User: The target is the very short patch repair endonuclease from Eubacteriales.

Target sequence: MRYRKNYKKLPGTPDIAITKYRIAIFCDSEFFHGYNWEIKKQKLGHNREYWIKKIERNMARDRENNFKLIAMDWIPMHFWGQEIQKHTGECVQAVEDLIFELQMSQFDVMISGTRDYIEDIKL

Starting binder: NRYKKIVEDFFKIYGKHKDEVEKEGLTKREAFQIYLRALRAYPKGENIEDYFEEAVKKYKEYKELQ

This is the structural model for those sequences.
């Protein structure tokens, strides 16, 4: 399977880009990308105002990059750093499952079946 | 089956946001493709309907940035 690391051609520079299937994979650090943010925001002490501004800016940027990728017909997938470290096999399996669906043309078949359904509604 | 449920859930959401989808110049099919990508992209804990709505509103703007 061919992929690119740190693919700067895409919004947010995904850590891995699988170009054949337009899958953009992000490995997000929990601290900098706001894992469990409502709880962690309350617990910030030193340089609180600086870190709140920085982390919320990162979260807003992550969200906007997802919408930019969707508009480019890419599928953004985000994994937390601890998720990758502790559940590596599950993360790999999630990516492989998506690729399998795309290889079986299930995405195209789903769209074709949806086309008939949606077009009937137009009538 | 899972695919039928996805289509049914989309149809409910699309019906609520049809005017916004059409305002953005999107066909029903294009909206469904956005919905499928949003389903895989939206953060855990977010509401998929809200995420889809925002993806639709931003789609034209961000597509033109290409």
């Amino acid at each position: 399977m061919r992929y690119r690391k740190n693919y700067k051609k895409l919004p947010g520079t995904p850590d891995i880009a699988i170009t054949k299937y337009r899958i953009a994979i992000f490995c997000d650090s929990e601290f900098f990308h706001g894992y469990n943010w409502e709880i962690k925001k309350q617990k910030l002490g030193h340089n609180r105002e600086y870190w709140i501004k920085k982390i919320e800016r990162n979260m807003a940027r992550d969200r906007e990059n997802n919408f930019k990728l969707i508009a480019m017909d890419w599928i953004p997938m985000h994994f937390w750093g601890q998720e990758i470290q502790k559940h590596t096999g599950e993360c790999v399996q999630a990516v492989e499952d998506l690729i399998f669906e795309l290889q079986m043309s299930q995405f195209d078949v789903m769209i074709s079946g949806t086309r008939d359904y949606i077009e009937d509604i137009k009538l | 089956n899972r695919y039928k449920k996805i289509v049914e859930d989309f149809f409910k959401i699309y019906g609520k946001h049809k005017d916004e989808v059409e305002k953005e110049g999107l066909t029903k099919r294009e909206a469904f493709q956005i919905y499928l990508r949003a389903l895989r992209a939206y953060p855990k804990g977010e509401n998929i309907e809200d995420y889809f709505e925002e993806a639709v509103k931003k789609y034209k703007e961000y597509k033109e940035l290409q």

Expert: Every structure and outcome here is a computed prediction rather than a measurement.

User: The first candidate makes the edits Gly15Glu and Glu64Lys, at binder positions with no steady target contact. Do they damage the interface?

Expert: No, they likely benefit binding, and this becomes the working design. Neither new residue engages the target, although binder Tyr59 gains a hydrogen bond to target Asp73. The effect may be indirect, and neither edit can be credited alone.

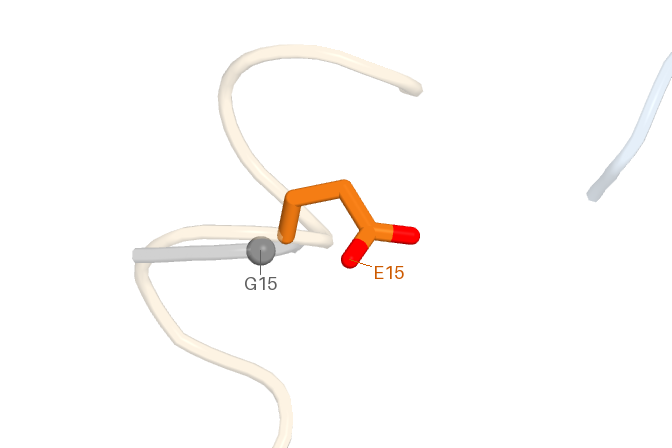
Gly15Glu, with no target residue close enough to draw; close-ups show old side chains gray, new ones orange and target residues blue. The close-ups each come from a single predicted structure, whose polar contacts are dashed; the text counts only contacts that most of the models share.

User: Binder Val7, in helix 1, rests against target Ile121. Would Val7Lys change binding?

Expert: Yes, it is predicted to bind more strongly, so the edit is kept. Lys7 forms a salt bridge with target Asp108, and binder Tyr3 gains contacts with target Glu101, Met104 and Ser105. The charge pairing probably helps seat helix 1.

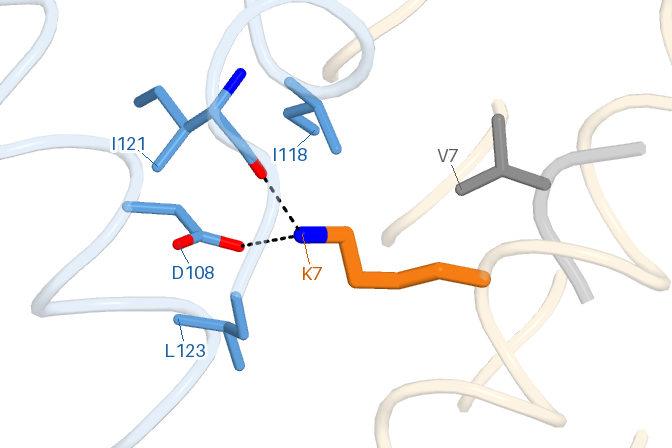
Val7Lys with target Asp108, Ile118, Ile121 and Leu123.

User: Binder Ala38, in helix 2, only grazes target Ile70. Does Ala38Gly disrupt association?

Expert: Yes, predicted association is badly disrupted. Gly38 still grazes that residue, but binder Arg37 and Arg40 lose contact with target Trp74 and Ile75, respectively. Alanine's small, helix-favoring side chain may be what keeps this stretch in shape.

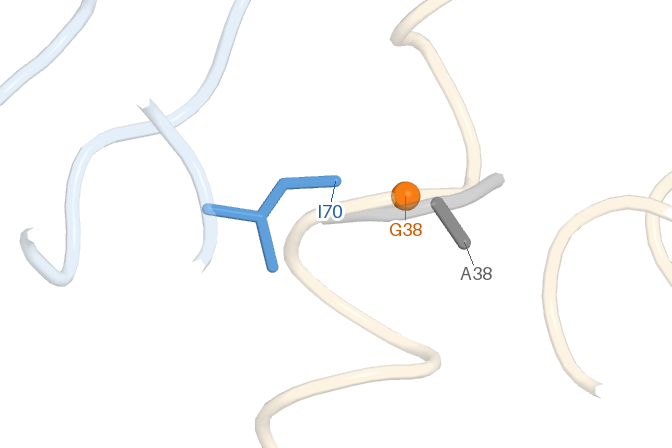
Ala38Gly with target Ile70.

User: In helix 3, binder Tyr59 lies against target Ile70 and Ala71 and hydrogen-bonds to Asp73. Is Tyr59Glu an upgrade?

Expert: No, it's a large predicted downgrade, with no reliable placement on the target. Glutamate probably cannot replace the ring's nonpolar contact, and it would bring negative charge near target Asp73.

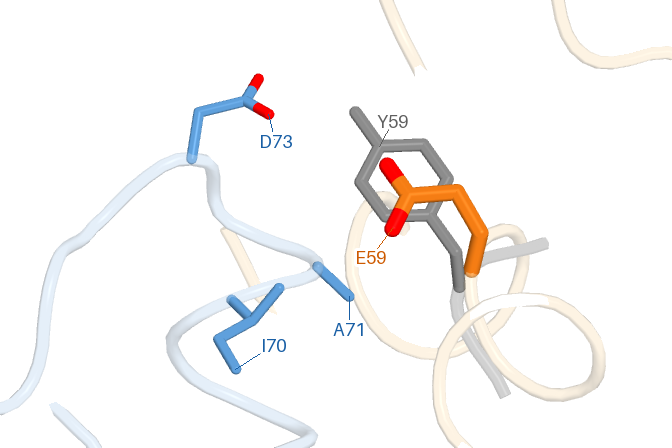
Tyr59Glu, laid onto the earlier design's pose, with target Ile70, Ala71 and Asp73.

User: Binder Ile34 brushes target Ile70. What would you expect from Ile34Thr?

Expert: Expect weaker binding. Thr34 makes similarly marginal contact, while binder Ala41 loses its backbone hydrogen bond to target Asn66. A smaller, more polar side chain may support this nonpolar patch less well.

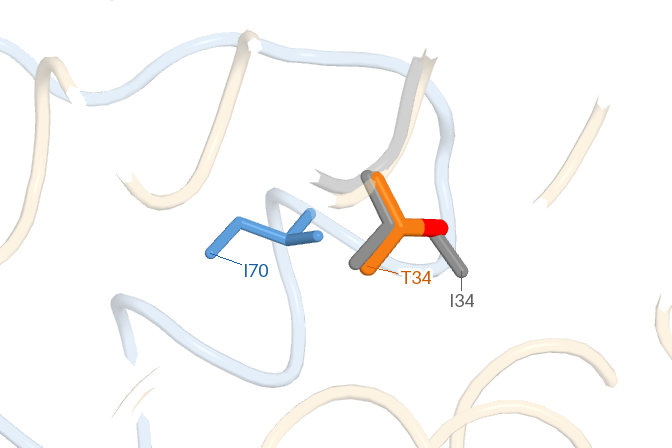
Ile34Thr with target Ile70.

User: Take Ala38Ile, Glu46Phe and Tyr62Trp together. Binder Ala38 skims target Ile70, Glu46 pairs with target Arg63, and Tyr62 meets target Phe67 and Lys68 while hydrogen-bonding to target Glu64. Is this candidate a poorer binder?

Expert: Yes, it is predicted to be far poorer, and no dependable binding arrangement emerges. Crowding or the loss of a charge pair could be responsible, but the edits cannot be separated.

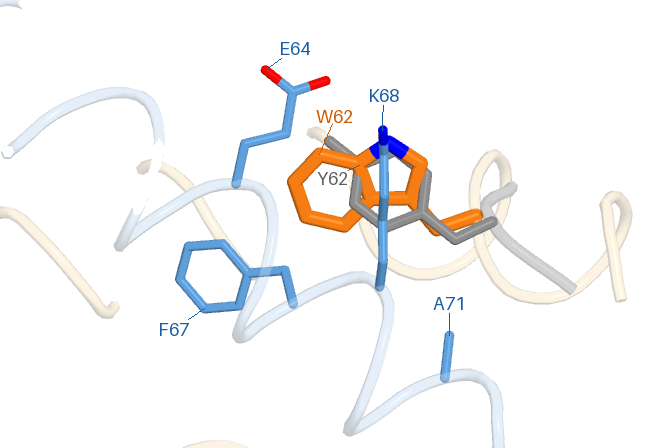
Tyr62Trp with target Glu64, Phe67, Lys68 and Ala71.

User: Binder Lys58 salt-bridges target Glu64, touches Phe67 and sits near the similarly charged Arg63. Does Lys58Arg harm the interface?

Expert: Yes, binding likely suffers. Arg58 stays beside target Phe67 and Arg63 but loses the bridge. It seems to keep the repulsion without the compensating attraction.

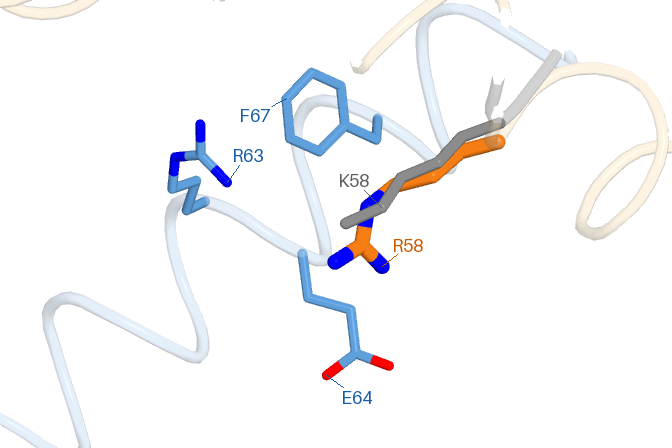
Lys58Arg with target Arg63, Glu64 and Phe67.

User: Binder Lys4 grazes target Leu123, and Gln33 hydrogen-bonds to target Ser105. Binder Arg40 contacts target Ile75, Met77 and Leu98 and pairs with Glu101. Would Lys4Glu, Gln33Met and Arg40Asn together change binding?

Expert: Yes, predicted binding is stronger, and all three join the working design. Glu4 has no steady contact, Met33 brushes target Leu102 and Ser105, and Asn40 still touches target Ile75 and Leu98. Binder Arg37 gains a salt bridge to target Asp73, and binder Ile34 settles against target Ile70. Helix 2 may fit better, though no single edit can take the credit.

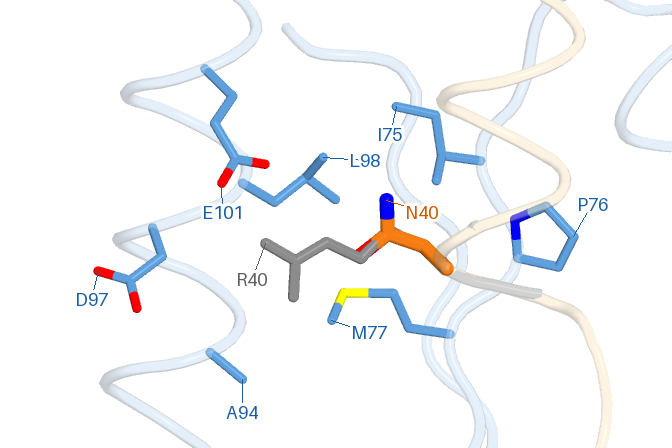
Arg40Asn with nearby target residues, including Ile75, Met77, Leu98 and Glu101.

User: Binder Tyr51 leans on target Arg63 and Phe67 and hydrogen-bonds to Asn66. Does Tyr51Arg disrupt association?

Expert: Yes, severely, according to the prediction. Arg51 retains only a glancing contact with target Phe67. The ring and hydroxyl probably both matter, and positive charge may be unwelcome beside target Arg63.

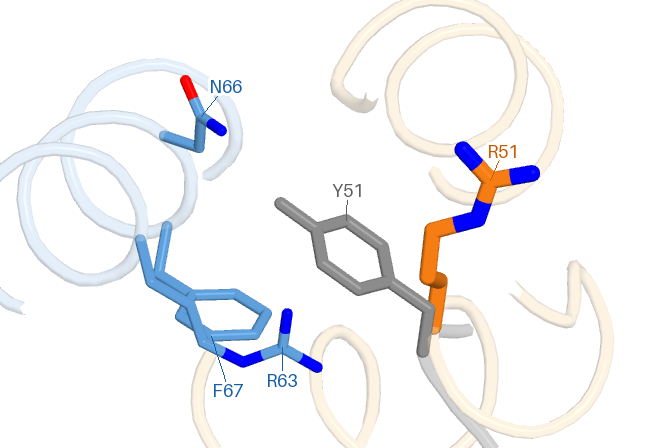
Tyr51Arg with target Arg63, Asn66 and Phe67.

User: Binder Arg37 runs along target Ile70, Trp74 and Ile75 and salt-bridges Asp73. Binder Glu54 pairs with target Arg63 and touches Phe67. Is Arg37Trp with Glu54Asp an upgrade?

Expert: No, it's a major predicted downgrade, and the binder sits differently. Trp37 meets target Phe67 and Ile70, while Asp54 makes no lasting contact. Losing the salt bridges plausibly unseats the binder, but either edit could dominate.

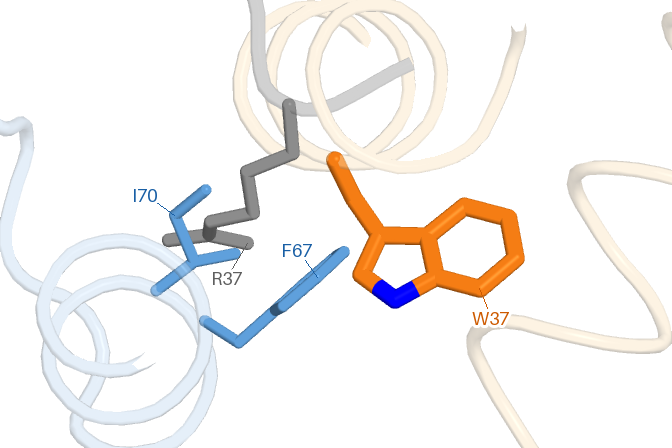
Arg37Trp, with the old binder laid onto the new pose, beside target Phe67 and Ile70.

User: Binder Phe10 touches target Ile118, and Ala55 touches target Phe67. What should I expect from Phe10Ala plus Ala55Ser?

Expert: Expect much weaker binding, with no convincing docked position. One edit removes a large ring and the other puts a hydroxyl by a nonpolar surface. Either might cause the loss.

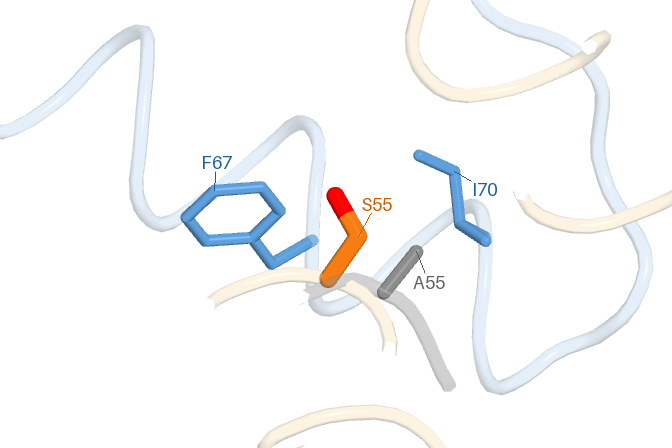
Ala55Ser with target Phe67 and Ile70.

User: Binder Arg2 forms a salt bridge with target Asp97. Is the Arg2Trp candidate a poorer binder?

Expert: Yes, far poorer in the prediction. Trp2 lies against target Glu101, the binder shifts, and its Tyr3 loses contacts with target Glu101, Met104 and Asp108. This acidic patch probably needs a positive partner.

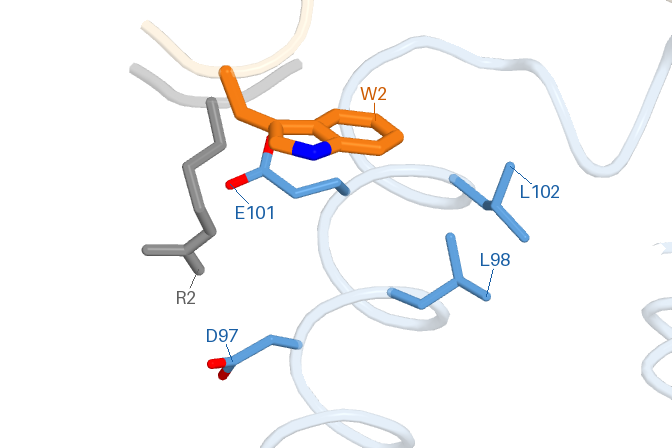
Arg2Trp with target Asp97, Leu98, Glu101 and Leu102.

User: Binder Glu22, in helix 1, has no steady target contact. Does Glu22Lys damage the interface?

Expert: No, it likely benefits binding, and the edit carries forward. Lys22 makes no steady contact either, but binder Lys7, Phe11 and Arg29 now touch target Leu123. The contacts don't explain how the charge reversal brings this about.

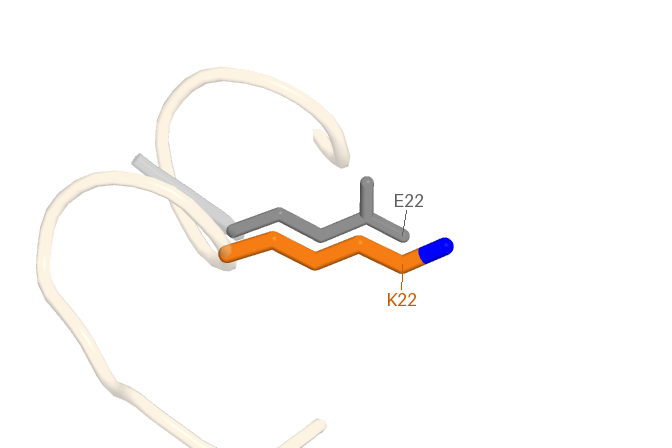
Glu22Lys, with no target residue near enough to draw.

User: Binder Arg37 still pairs with target Asp73 amid Ile70, Trp74 and Ile75, and loop residue Glu46 pairs with target Arg63. Would Arg37Tyr with Glu46Asp bind any differently?

Expert: Yes, much more weakly by prediction, with no trustworthy arrangement of the complex. Tyrosine lacks arginine's charge, and aspartate has less reach than glutamate. Both salt bridges may suffer, though the blame cannot be divided.

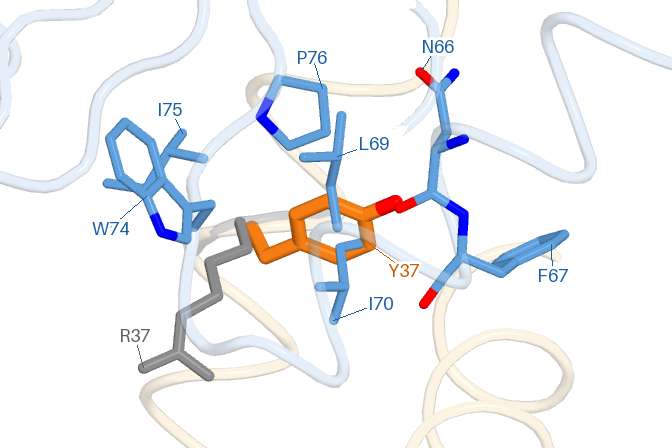
Arg37Tyr, laid onto the earlier design's pose, with target residues including Ile70, Trp74 and Ile75.

User: Does Glu46Lys alone, at that same binder partner of target Arg63, disrupt association?

Expert: Yes, modelled association is heavily disrupted. Lys46 holds no steady contact, and binder Ala55 loses touch with target Ile70. With this edit isolated, glutamate's pairing with target Arg63 looks important, which also fits the earlier combinations that replace it.

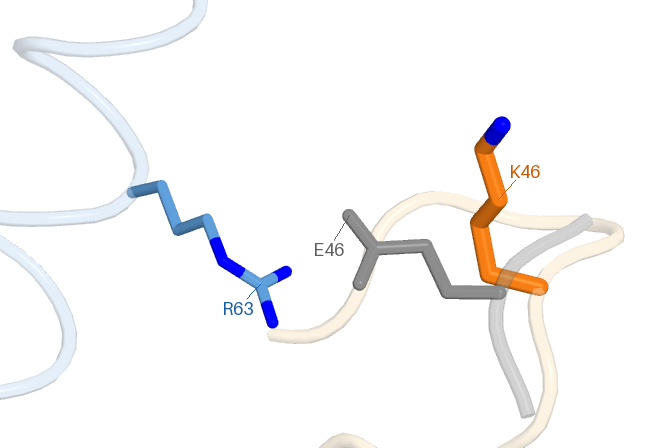
Glu46Lys with target Arg63.

User: Binder Phe32 rests on target Leu123. Is Phe32Leu an upgrade?

Expert: No, it's a steep predicted downgrade. Leu32 no longer holds that contact, and binder Lys7 and Phe11 lose it too. The larger ring probably organizes the cluster around the target's last residue.

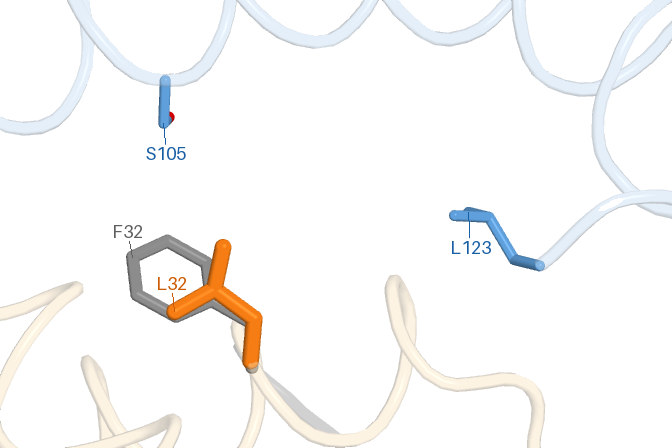
Phe32Leu with target Ser105 and Leu123.

User: Binder Leu36 sits against target Leu98. What would you expect from Leu36Tyr?

Expert: Weaker binding is likely. Tyr36 keeps that contact, adds target Ile75 and Leu102, and hydrogen-bonds to Glu101. However, binder Tyr3 loses target Met104 and Asp108, so the extra bulk may gain local contact at the expense of helix 1.

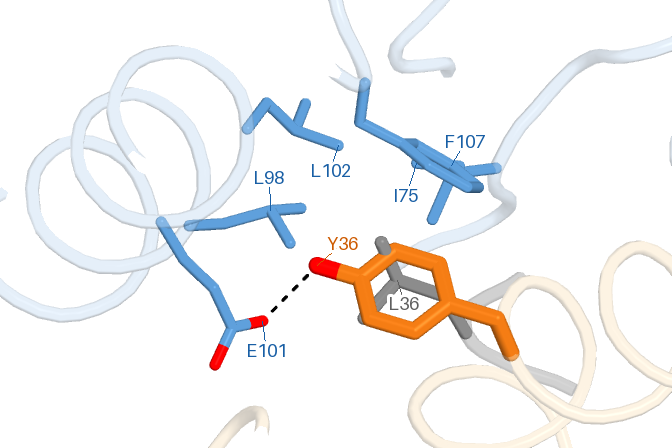
Leu36Tyr with target Ile75, Leu98, Glu101, Leu102 and Phe107.

User: Binder Leu39, in helix 2, has no steady target contact. Is the Leu39Val candidate a poorer binder?

Expert: Yes, it is predicted to be much poorer. Val39 also stays clear of the target, yet binder Ile6 loses target Glu101, and binder Arg29 loses its hydrogen bond to target Ser105. Valine is smaller and less suited to helices, so it may disturb the binder's own fold.

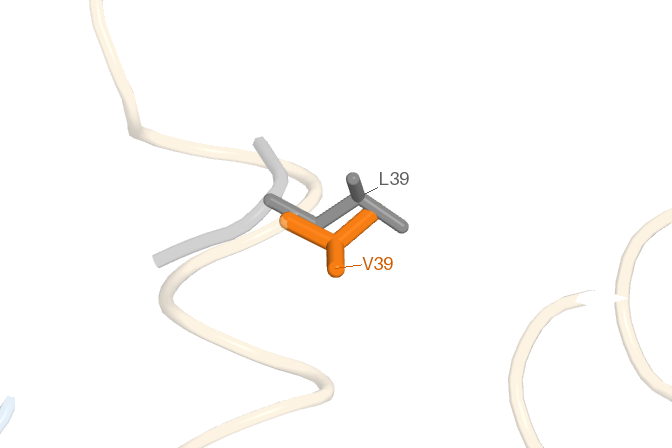
Leu39Val, with no target residue close enough to show.

User: Binder Arg2 pairs with target Asp97 and Glu101, and Glu46 with target Arg63. Binder Gln66 touches target Met72 and hydrogen-bonds to the backbone of Ala71. Do Arg2Gln, Glu46Gln and Gln66Tyr together damage the interface?

Expert: Yes, binding likely suffers greatly. Gln2 hydrogen-bonds to target Glu101 and Gln46 to target Arg63, while Tyr66 contacts target Lys68 and Met72 without the backbone bond. Neutral hydrogen bonds may be poor substitutes for salt bridges here, although no edit is isolated.

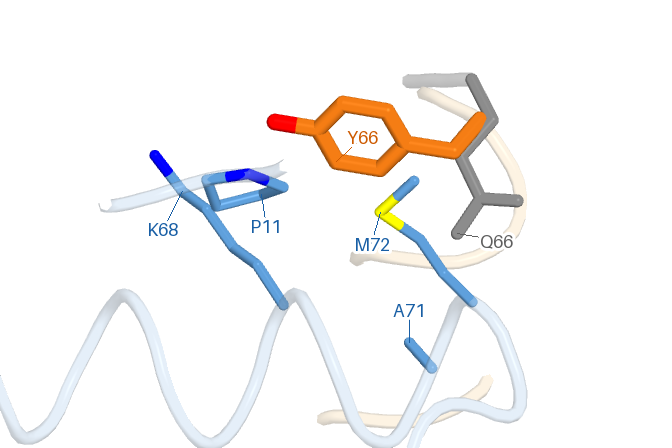
Gln66Tyr with target Pro11, Lys68, Ala71 and Met72.

User: Which design is best overall?

Expert: The working design carrying Lys4Glu, Val7Lys, Gly15Glu, Glu22Lys, Gln33Met, Arg40Asn and Glu64Lys. It is predicted to bind far better than the starting binder, with a confidently modelled interface.

Final binder: NRYEKIKEDFFKIYEKHKDEVKKEGLTKREAFMIYLRALNAYPKGENIEDYFEEAVKKYKEYKKLQ

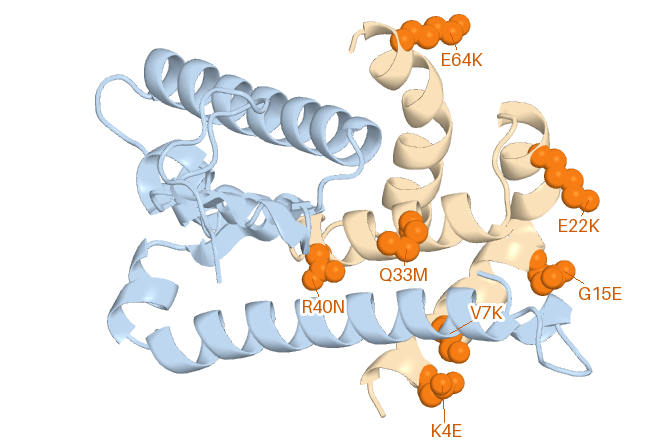
The whole final complex, with the target pale blue, the binder pale orange and side chains that differ from the start as orange spheres.

User: What does this target want from a binder?

Expert: The predictions favor well-placed charges around nonpolar contacts. Positive side chains at binder positions 2 and 7 suit the acidic target helix bearing Asp97, Glu101 and Asp108. Binder Glu46 answers target Arg63, and lysine is preferred to arginine at 58. Binder Arg37 and Glu54 also form salt bridges, though they are only altered in combinations.

Tyrosines at binder positions 51 and 59 cover the target surface around Phe67 and Ile70 while hydrogen-bonding to Asn66 and Asp73. Binder Phe32 supplies a ring for target Leu123, and Leu36 is a suitable size beside target Leu98. Binder Ile34, Ala38 and Leu39 appear to provide support despite little or no target contact.

The predictions argue against removing or reversing the paired charges, replacing those rings, adding bulk at 36 or trimming the supporting residues of helix 2. Extra contacts at one position can cost the binder its fit elsewhere.